# A nanobody against UPF0473 protein LCABL_08490

Target, LCABL_08490 from Lacticaseibacillus casei: MANNEHVTPGEDDQQITLIDEKGNEELYQVLFTFDSEDYGKSYVLLYPASESDDQEVEIQAFSFTPDENGDASSGDLFPIEDDAEWDMVEEVLNTFLADDDSNLKD

Starting nanobody (VHH): QLQLVESGGGLVQAGGSLRLSCTASGRTYEMGWFRQGPGKEREFVARIRRSDGSTYYADSVKGRFTISRDNAKNTLYLQMNSLKSEDTAVYYCAAVDSLYINITEDTWSWGKGTRVTVSS

Backbone model:
């Protein structure tokens, strides 16, 4: 992880409903959240709650304003439009995935 | 809809060099090159990660090919040196336009390909 990002892994019950362009609701699991001091924002990464581990899984990412508990589930989600923000998000995701693999190799 | 346009293919003598380029219409994450030789299935050549620039190569091209990218221009390159007749193929640019935990051949978007012919 970059030293100025503070990553919090998602709990199994942290779910967020997203609404697509047609008004359909889809349930997403929180993979993790992190804070960025460089951007002064919090970010949440999500995957569809119905997806299995054996399939390709598309990640959705947003910025958000944390609630009093630091959670994304009760607040507004904002699109990430800046390429530099997306670069940071991708780097944090890749590090999160590599750290998880390292821990499993014990 | 992501569009990928390859260029730089052509006829080259064995031992020669060629540089392929691919321009993407928008932001990409993983990008790579695949190729399909006459009578063969499409095979992986090289890929490069956006965030840290990590590269991965097929054994058949290691030490001869170099993949690189210019993220500001949404452009992918393949420098091919010490070309062999076995490198004759249609080369396809490939890219992923979203973040994925698991990337498979079904997650790639594909260009139309550029033909490389290596003559003896």
């Amino acid at each position: 992880m970059a030293n100025n990002e503070h990553v919090t892994p998602g709990e199994d019950d942290q779910q967020i409903t997203l609404i697509d362009e047609k008004g359909n609701e889809e349930l997403y699991q929180v993979l993790f959240t992190f804070d960025s001091e460089d951007y002064g924002k919090s970010y949440v990464l999500l995957y569809p709650a119905s997806e299995s581990d054996d399939q390709e899984v598309e990640i959705q990412a947003f910025s958000f304003t944390p609630d009093e508990n630091g959670d994304a589930s009760s607040g507004d989600l904002f699109p990430i439009e800046d390429d530099a923000e997306w670069d940071m998000v991708e780097e944090v995701l890749n590090t999160f995935l590599a750290d998880d693999d390292s821990n499993l190799k014990d | 809809q992501l569009q990928l346009v390859e260029s730089g293919g052509g006829l080259v003598q064995a031992g020669g060099s060629l540089r392929l380029s691919c321009t993407a219409s928008g932001r990409t994450y993983e990008m790579g090159w695949f190729r399909q030789g006459p009578g063969k299935e499409r095979e992986f050549v090289a890929r490069i990660r956006r965030s840290d620039g990590s590269t991965y190569y097929a054994d058949s091209v290691k030490g001869r090919f170099t993949i690189s990218r210019d993220n500001a221009k949404n452009t992918l390159y393949l420098q091919m040196n010490s070309l062999k007749s076995e490198d004759t193929a249609v080369y396809y640019c490939a890219a992923v336009d979203s973040l994925y935990i698991n990337i498979t051949e079904d997650t790639w978007s594909w260009g139309k390909g550029t033909r490389v012919t290596v003559s003896s």

The target site includes a loop from Gln55 to Ile59, an acidic helix from Asp83 to Leu97, and the tail from Asn103 to Asp106. Hydrophobic side chains lie among its many carboxylates. Both chains are numbered sequentially, without an antibody scheme.

Every structure, gain, loss and neutral effect here is a computational estimate, not a measurement. The starting nanobody has no reliable placement on the target, so its contacts are unknown.

## The binder's CDR1 and CDR2 loops

Trial 1 makes p.Arg27Tyr in CDR1, where the arginine has no assignable partner. The modelled interaction gets weaker, and the pose stays uncertain. Removing a positive charge may be costly against so acidic a target.

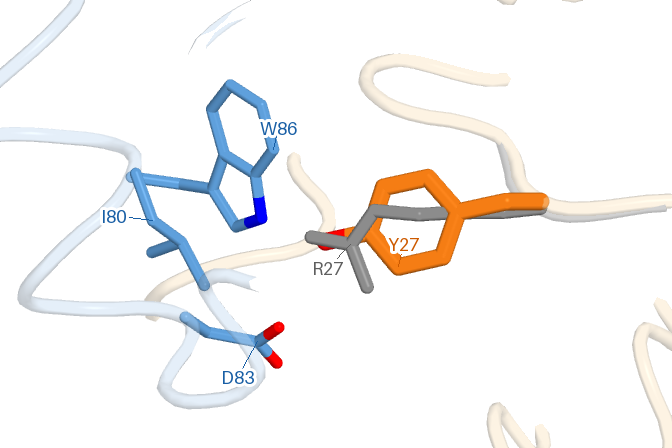
The p.Arg27Tyr swap, with the old binder laid onto the new pose, the old side chain gray, the new one orange, and target Ile80, Asp83 and Trp86 blue. Only one of the repeated predictions is pictured each time, with dashes for its possible hydrogen bonds; some don't hold up in repeat predictions, and the text doesn't count them.

Trial 2 tests p.Ser51Asn in CDR2, where the serine's contacts are likewise unknown. The result is a predicted loss, with no dependable pose to explain it.

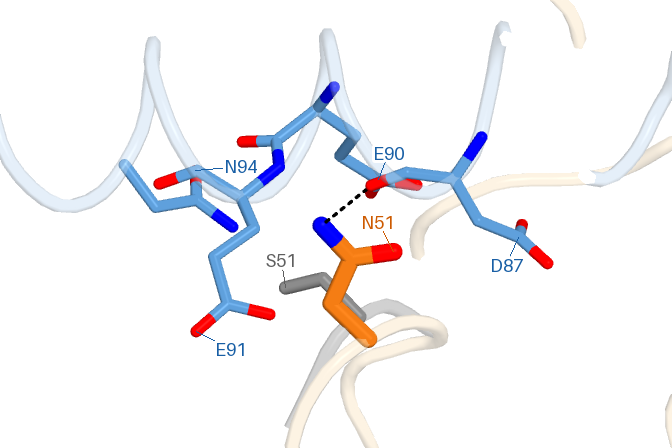
The p.Ser51Asn swap with target Asp87, Glu90, Glu91 and Asn94.

In trial 3, p.Arg49Lys replaces a CDR2 arginine whose partners are undefined. The variant performs about the same in silico and is set aside. Its placement remains unclear, though keeping the charge may account for the tolerance.

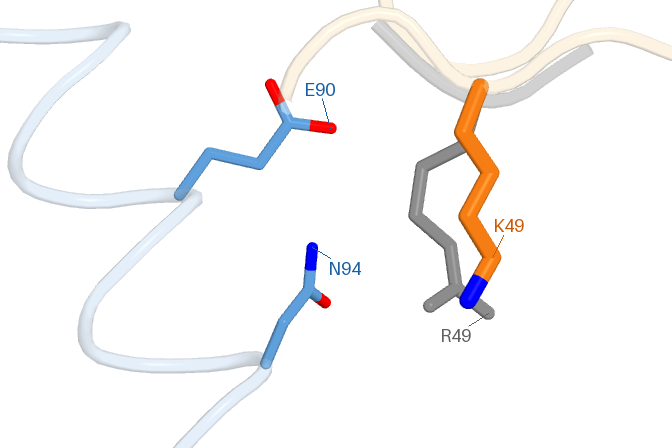
The p.Arg49Lys swap with target Glu90 and Asn94.

Trial 4 makes p.Ser54Ile, at another CDR2 residue with no known contacts. It slightly outperforms the start in silico and becomes the best design so far. The complex now has an interpretable pose, but Ile54 makes no consistent contact with the target, so the contacts do not explain the gain.

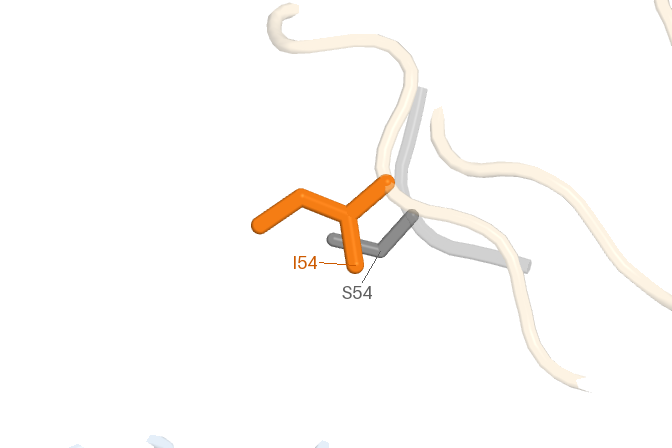
The p.Ser54Ile swap, with no target residue near enough to draw.

Trial 5 repeats p.Ser51Asn on this new background, where the serine rests against Asp87, Glu90 and Glu91 of the target helix. The modelled interaction gets slightly weaker, and serine stays. The pose becomes uncertain again. Losses on both backgrounds suggest that the larger amide fits less well against the helix.

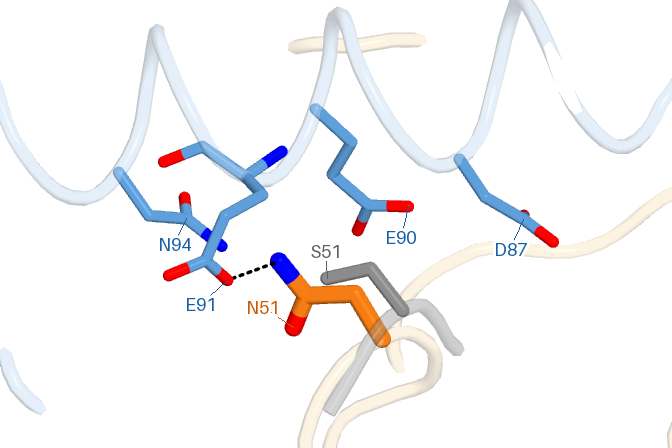
The p.Ser51Asn swap in trial 5, with target Asp87, Glu90, Glu91 and Asn94.

## Around target Glu56 and Glu90

Trial 6 applies p.Thr107Ala to a CDR3 threonine that hydrogen-bonds to target Glu56. The prediction is essentially unchanged, and the swap is not kept. Ala107 lies against Glu56 and hydrogen-bonds to it through the backbone, while binder Ile101 gains contact with target Leu31, Tyr47 and Asp53. These contacts may compensate for the missing hydroxyl.

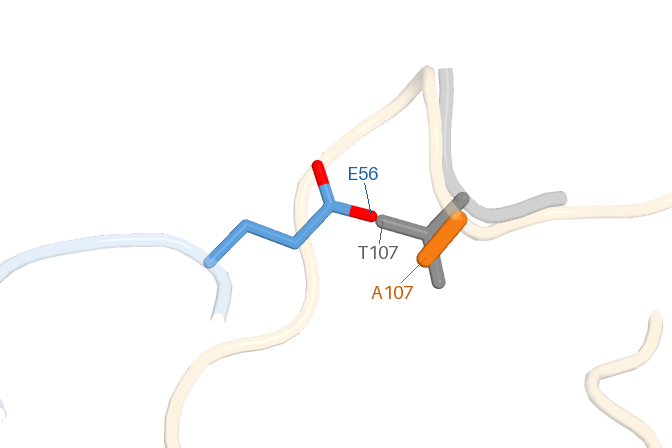
The p.Thr107Ala swap with target Glu56.

Trial 7, p.Tyr29Asn, removes a CDR1 ring that lies against target Trp86 and Glu90. The modelled interaction holds about level, and tyrosine stays. Asn29 hydrogen-bonds to Glu90. Elsewhere, binder Phe34 meets target Leu104 and binder Tyr56 hydrogen-bonds to target Asp101, while binder Thr104 loses its bond to target Glu56. These changes may roughly cancel.

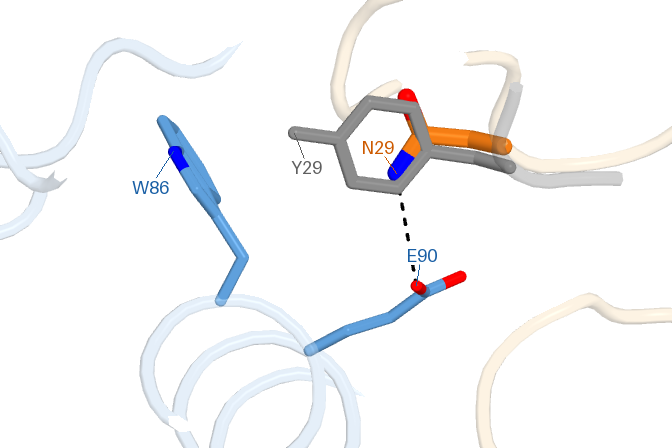
The p.Tyr29Asn swap with target Trp86 and Glu90.

Trial 8 replaces the same ring through p.Tyr29Thr. Again there is no clear predicted gain or loss, and the swap is dropped. Thr29 touches only target Glu90. Both smaller residues give up Trp86 without evident cost, suggesting that the ring's contact there contributes little.

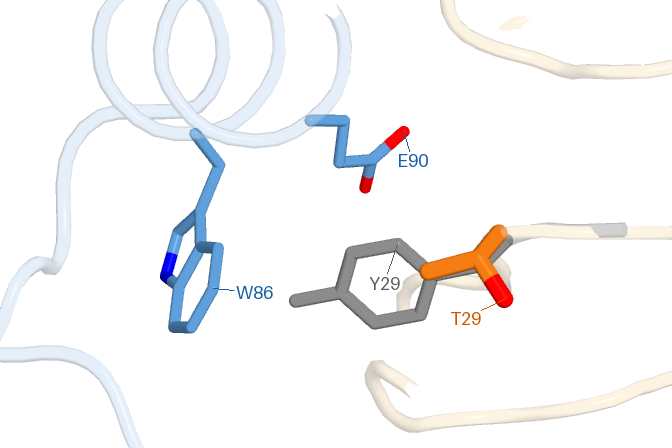
The p.Tyr29Thr swap with target Trp86 and Glu90.

## CDR3 along the target loop

In trial 9, p.Asn102Gly removes a side chain that hydrogen-bonds to the backbone of target Asp53 and Gln55. The modelled interaction gets stronger, and Gly102 joins Ile54 in the best design so far. The glycine only grazes target Gln55, Glu56 and Val57, and binder Tyr29 loses contact with target Trp86. The contacts do not account for the gain; glycine may let CDR3 adopt a more favorable shape.

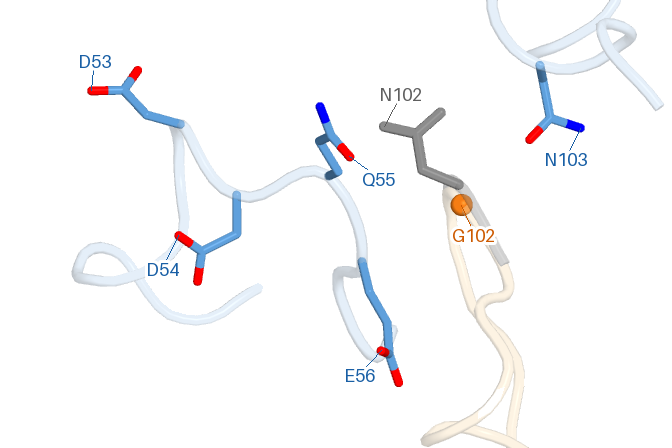
The p.Asn102Gly swap with target Asp53, Asp54, Gln55, Glu56 and Asn103.

Trial 10 makes p.Gly102Leu, adding a branched hydrocarbon where glycine skims the target loop. It underperforms in silico and is discarded. No reliable pose remains, perhaps because leucine suits these polar surroundings poorly.

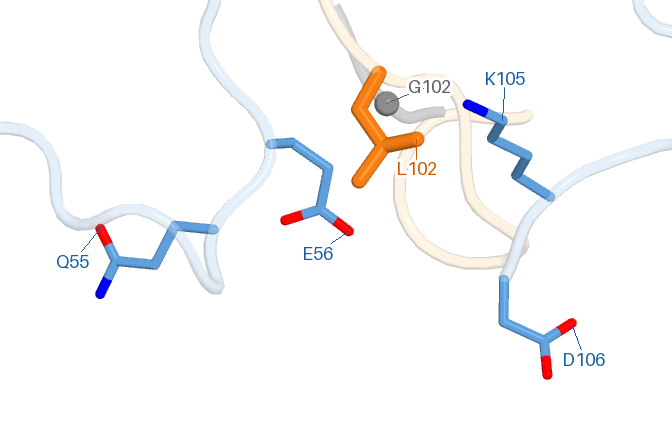
The p.Gly102Leu swap with target Gln55, Glu56, Lys105 and Asp106.

Trial 11, p.Thr107Asn, revisits the threonine bonded to target Glu56. A predicted loss follows, so threonine stays. The variant cannot be placed with confidence. Since alanine is tolerated on the earlier background, the trouble may be accommodating the amide more than losing the hydroxyl.

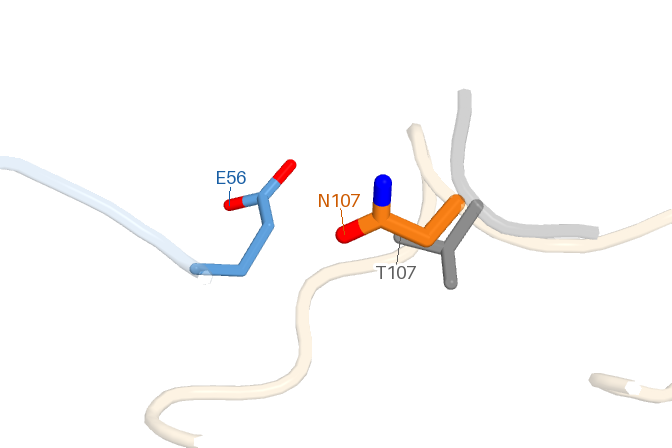
The p.Thr107Asn swap with target Glu56.

## Along the target helix

Trial 12 tests p.Leu99Tyr in CDR3. The leucine forms a backbone-to-backbone hydrogen bond with target Ile59, and its side chain nestles among target Ile59, Trp86, Glu90 and Leu93. The modelled interaction gets far weaker, and leucine is retained. The pose is no longer dependable. Tyrosine is probably too long and too polar at its tip for this largely hydrophobic pocket between loop and helix.

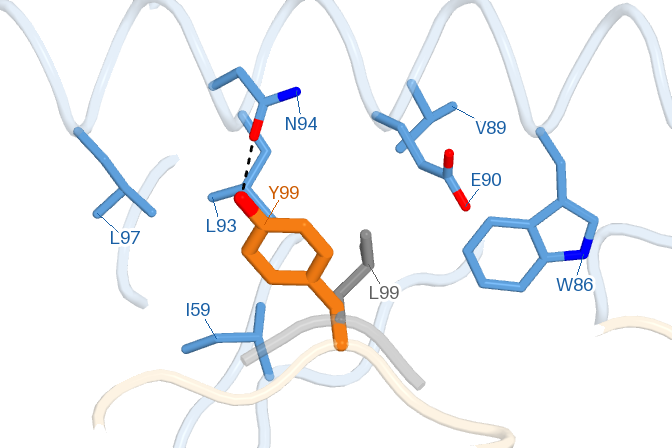
The p.Leu99Tyr swap with target Ile59, Trp86, Val89, Glu90, Leu93, Asn94 and Leu97.

In trial 13, p.Arg50His replaces a CDR2 arginine that forms a salt bridge with target Asp87 and leans on Glu90. The variant underperforms in silico and is not kept. Its placement is uncertain, but histidine, shorter and mostly neutral, is unlikely to preserve the salt bridge.

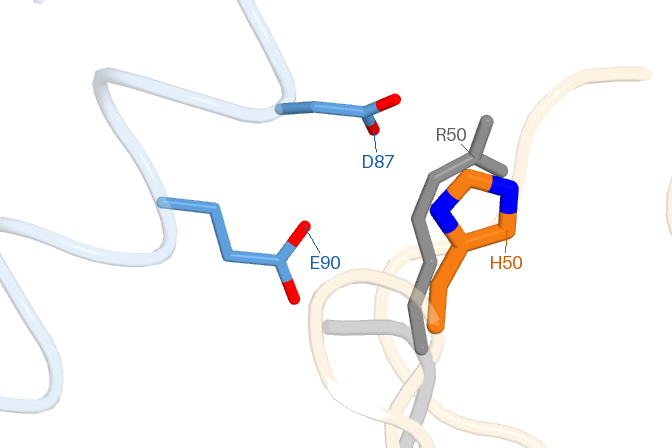
The p.Arg50His swap with target Asp87 and Glu90.

## The binder's CDR3 and CDR1 surface

Trial 14, p.Gly102Lys, returns to the glycine that brushes target Gln55 to Val57. The predicted effect is about neutral, and glycine stays. Lys102 rests against target Lys105, binder Phe44 reaches target Leu104, and binder Arg47 hydrogen-bonds to the backbone of target Asn103 and Leu104. In exchange, binder Arg27, Ser51 and Ile101 lose contacts with target Glu90, Asn94 and Leu97, respectively. Gains on the tail seem to offset losses on the helix. Because lysine is tolerated, size alone cannot explain the leucine result at this position.

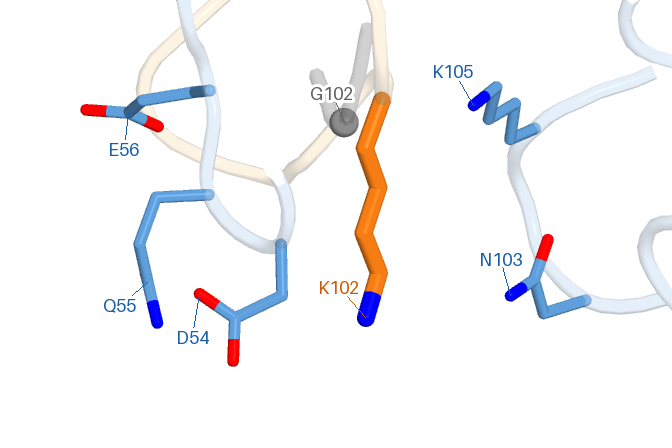
The p.Gly102Lys swap with target Asp54, Gln55, Glu56, Asn103 and Lys105.

Trial 15 makes p.Glu30Tyr at a CDR1 glutamate with no consistent target contact. The predicted gain is large, and this becomes the best design so far. Tyr30 settles against target Leu104. Binder Tyr29 now touches and hydrogen-bonds to target Asn94, and binder Phe44 meets target Asp106. Hydrogen bonds from binder Ser51 to target Asn94 and from binder Thr104 to target Glu56 disappear. Covering an exposed leucine and removing a negative charge near an acidic partner could both help, and this swap cannot separate the two effects.

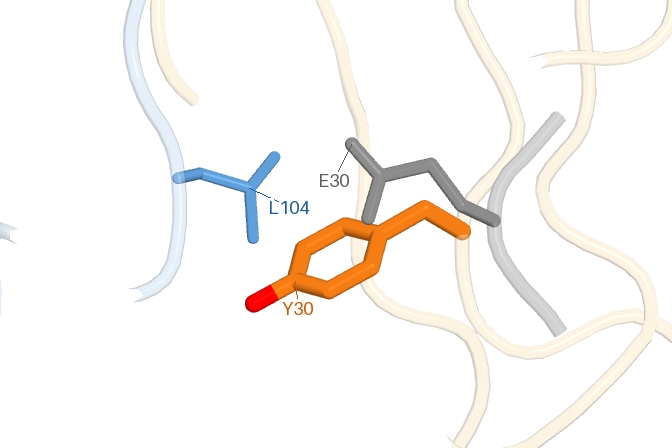
The p.Glu30Tyr swap with target Leu104.

Trial 16 applies p.Ser98Arg to a CDR3 serine that touches and hydrogen-bonds to target Glu58. The modelled interaction gets weaker, and serine stays. Arg98 does form a salt bridge with Glu58, while binder Ser51 gains contact with target Glu91 and binder Gly102 pairs backbones with target Asn103. However, binder Asp52 comes close to the like-charged target Asp99. Binder Tyr29 no longer packs against target Asn94, and target Asp106 loses both its contact with binder Phe44 and its salt bridge with binder Arg47. Making room for arginine apparently costs more than the new ion pair returns.

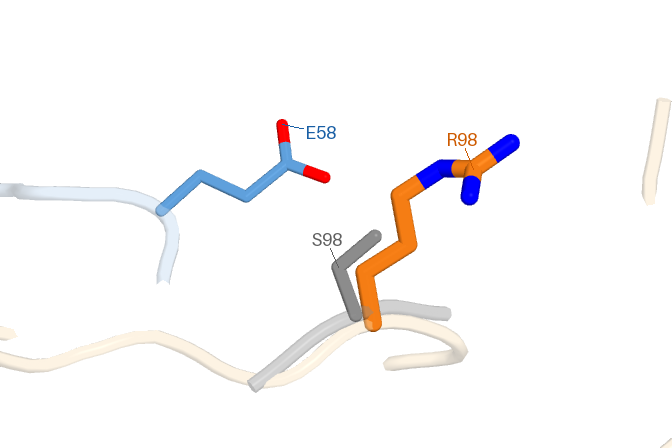
The p.Ser98Arg swap with target Glu58.

## The whole interface

The overall best design comes from trial 15 and carries p.Glu30Tyr, p.Ser54Ile and p.Asn102Gly. It far outperforms the start in silico, although confidence in its predicted interface is only moderate.

Final sequence: QLQLVESGGGLVQAGGSLRLSCTASGRTYYMGWFRQGPGKEREFVARIRRSDGITYYADSVKGRFTISRDNAKNTLYLQMNSLKSEDTAVYYCAAVDSLYIGITEDTWSWGKGTRVTVSS

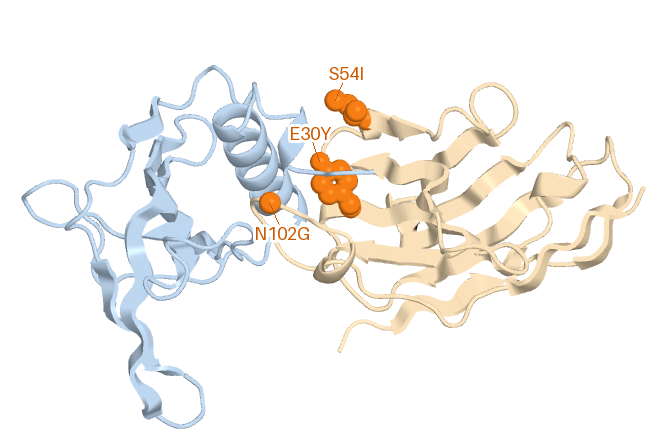
The final complex, with the target pale blue, the binder pale orange, and side chains that differ from the start as orange spheres.

The predictions favor a CDR3 that pairs its backbone with the target's, through binder Leu99, Ile101 and Ile103 to target Ile59, Val57 and Asn103, respectively. Leucine at 99 fills the pocket, and Ile101 covers target Leu31, Ile59 and Leu97. Binder Ser98 and Tyr100 hydrogen-bond to target Glu58, and binder Thr107 to target Glu56. Glycine is favored at binder position 102, with lysine about equal.

On the helix, the models favor arginines at binder positions 27 and 50, paired with target Asp83 and Asp87, and a small serine at 51. Binder position 29 tolerates smaller polar residues, though only tested before Tyr29 reaches target Asn94. At the tail, tyrosine is preferred at binder position 30 against target Leu104, with binder Phe44 and Arg47 engaging target Asp106.

In the binder, the predictions argue against glutamate at 30, tyrosine at 27 or 99, histidine at 50, asparagine at 51 or 107, and leucine at 102. They also disfavor arginine at 98: even on this acidic target, an added salt bridge can accompany a predicted loss when the surrounding contacts shift.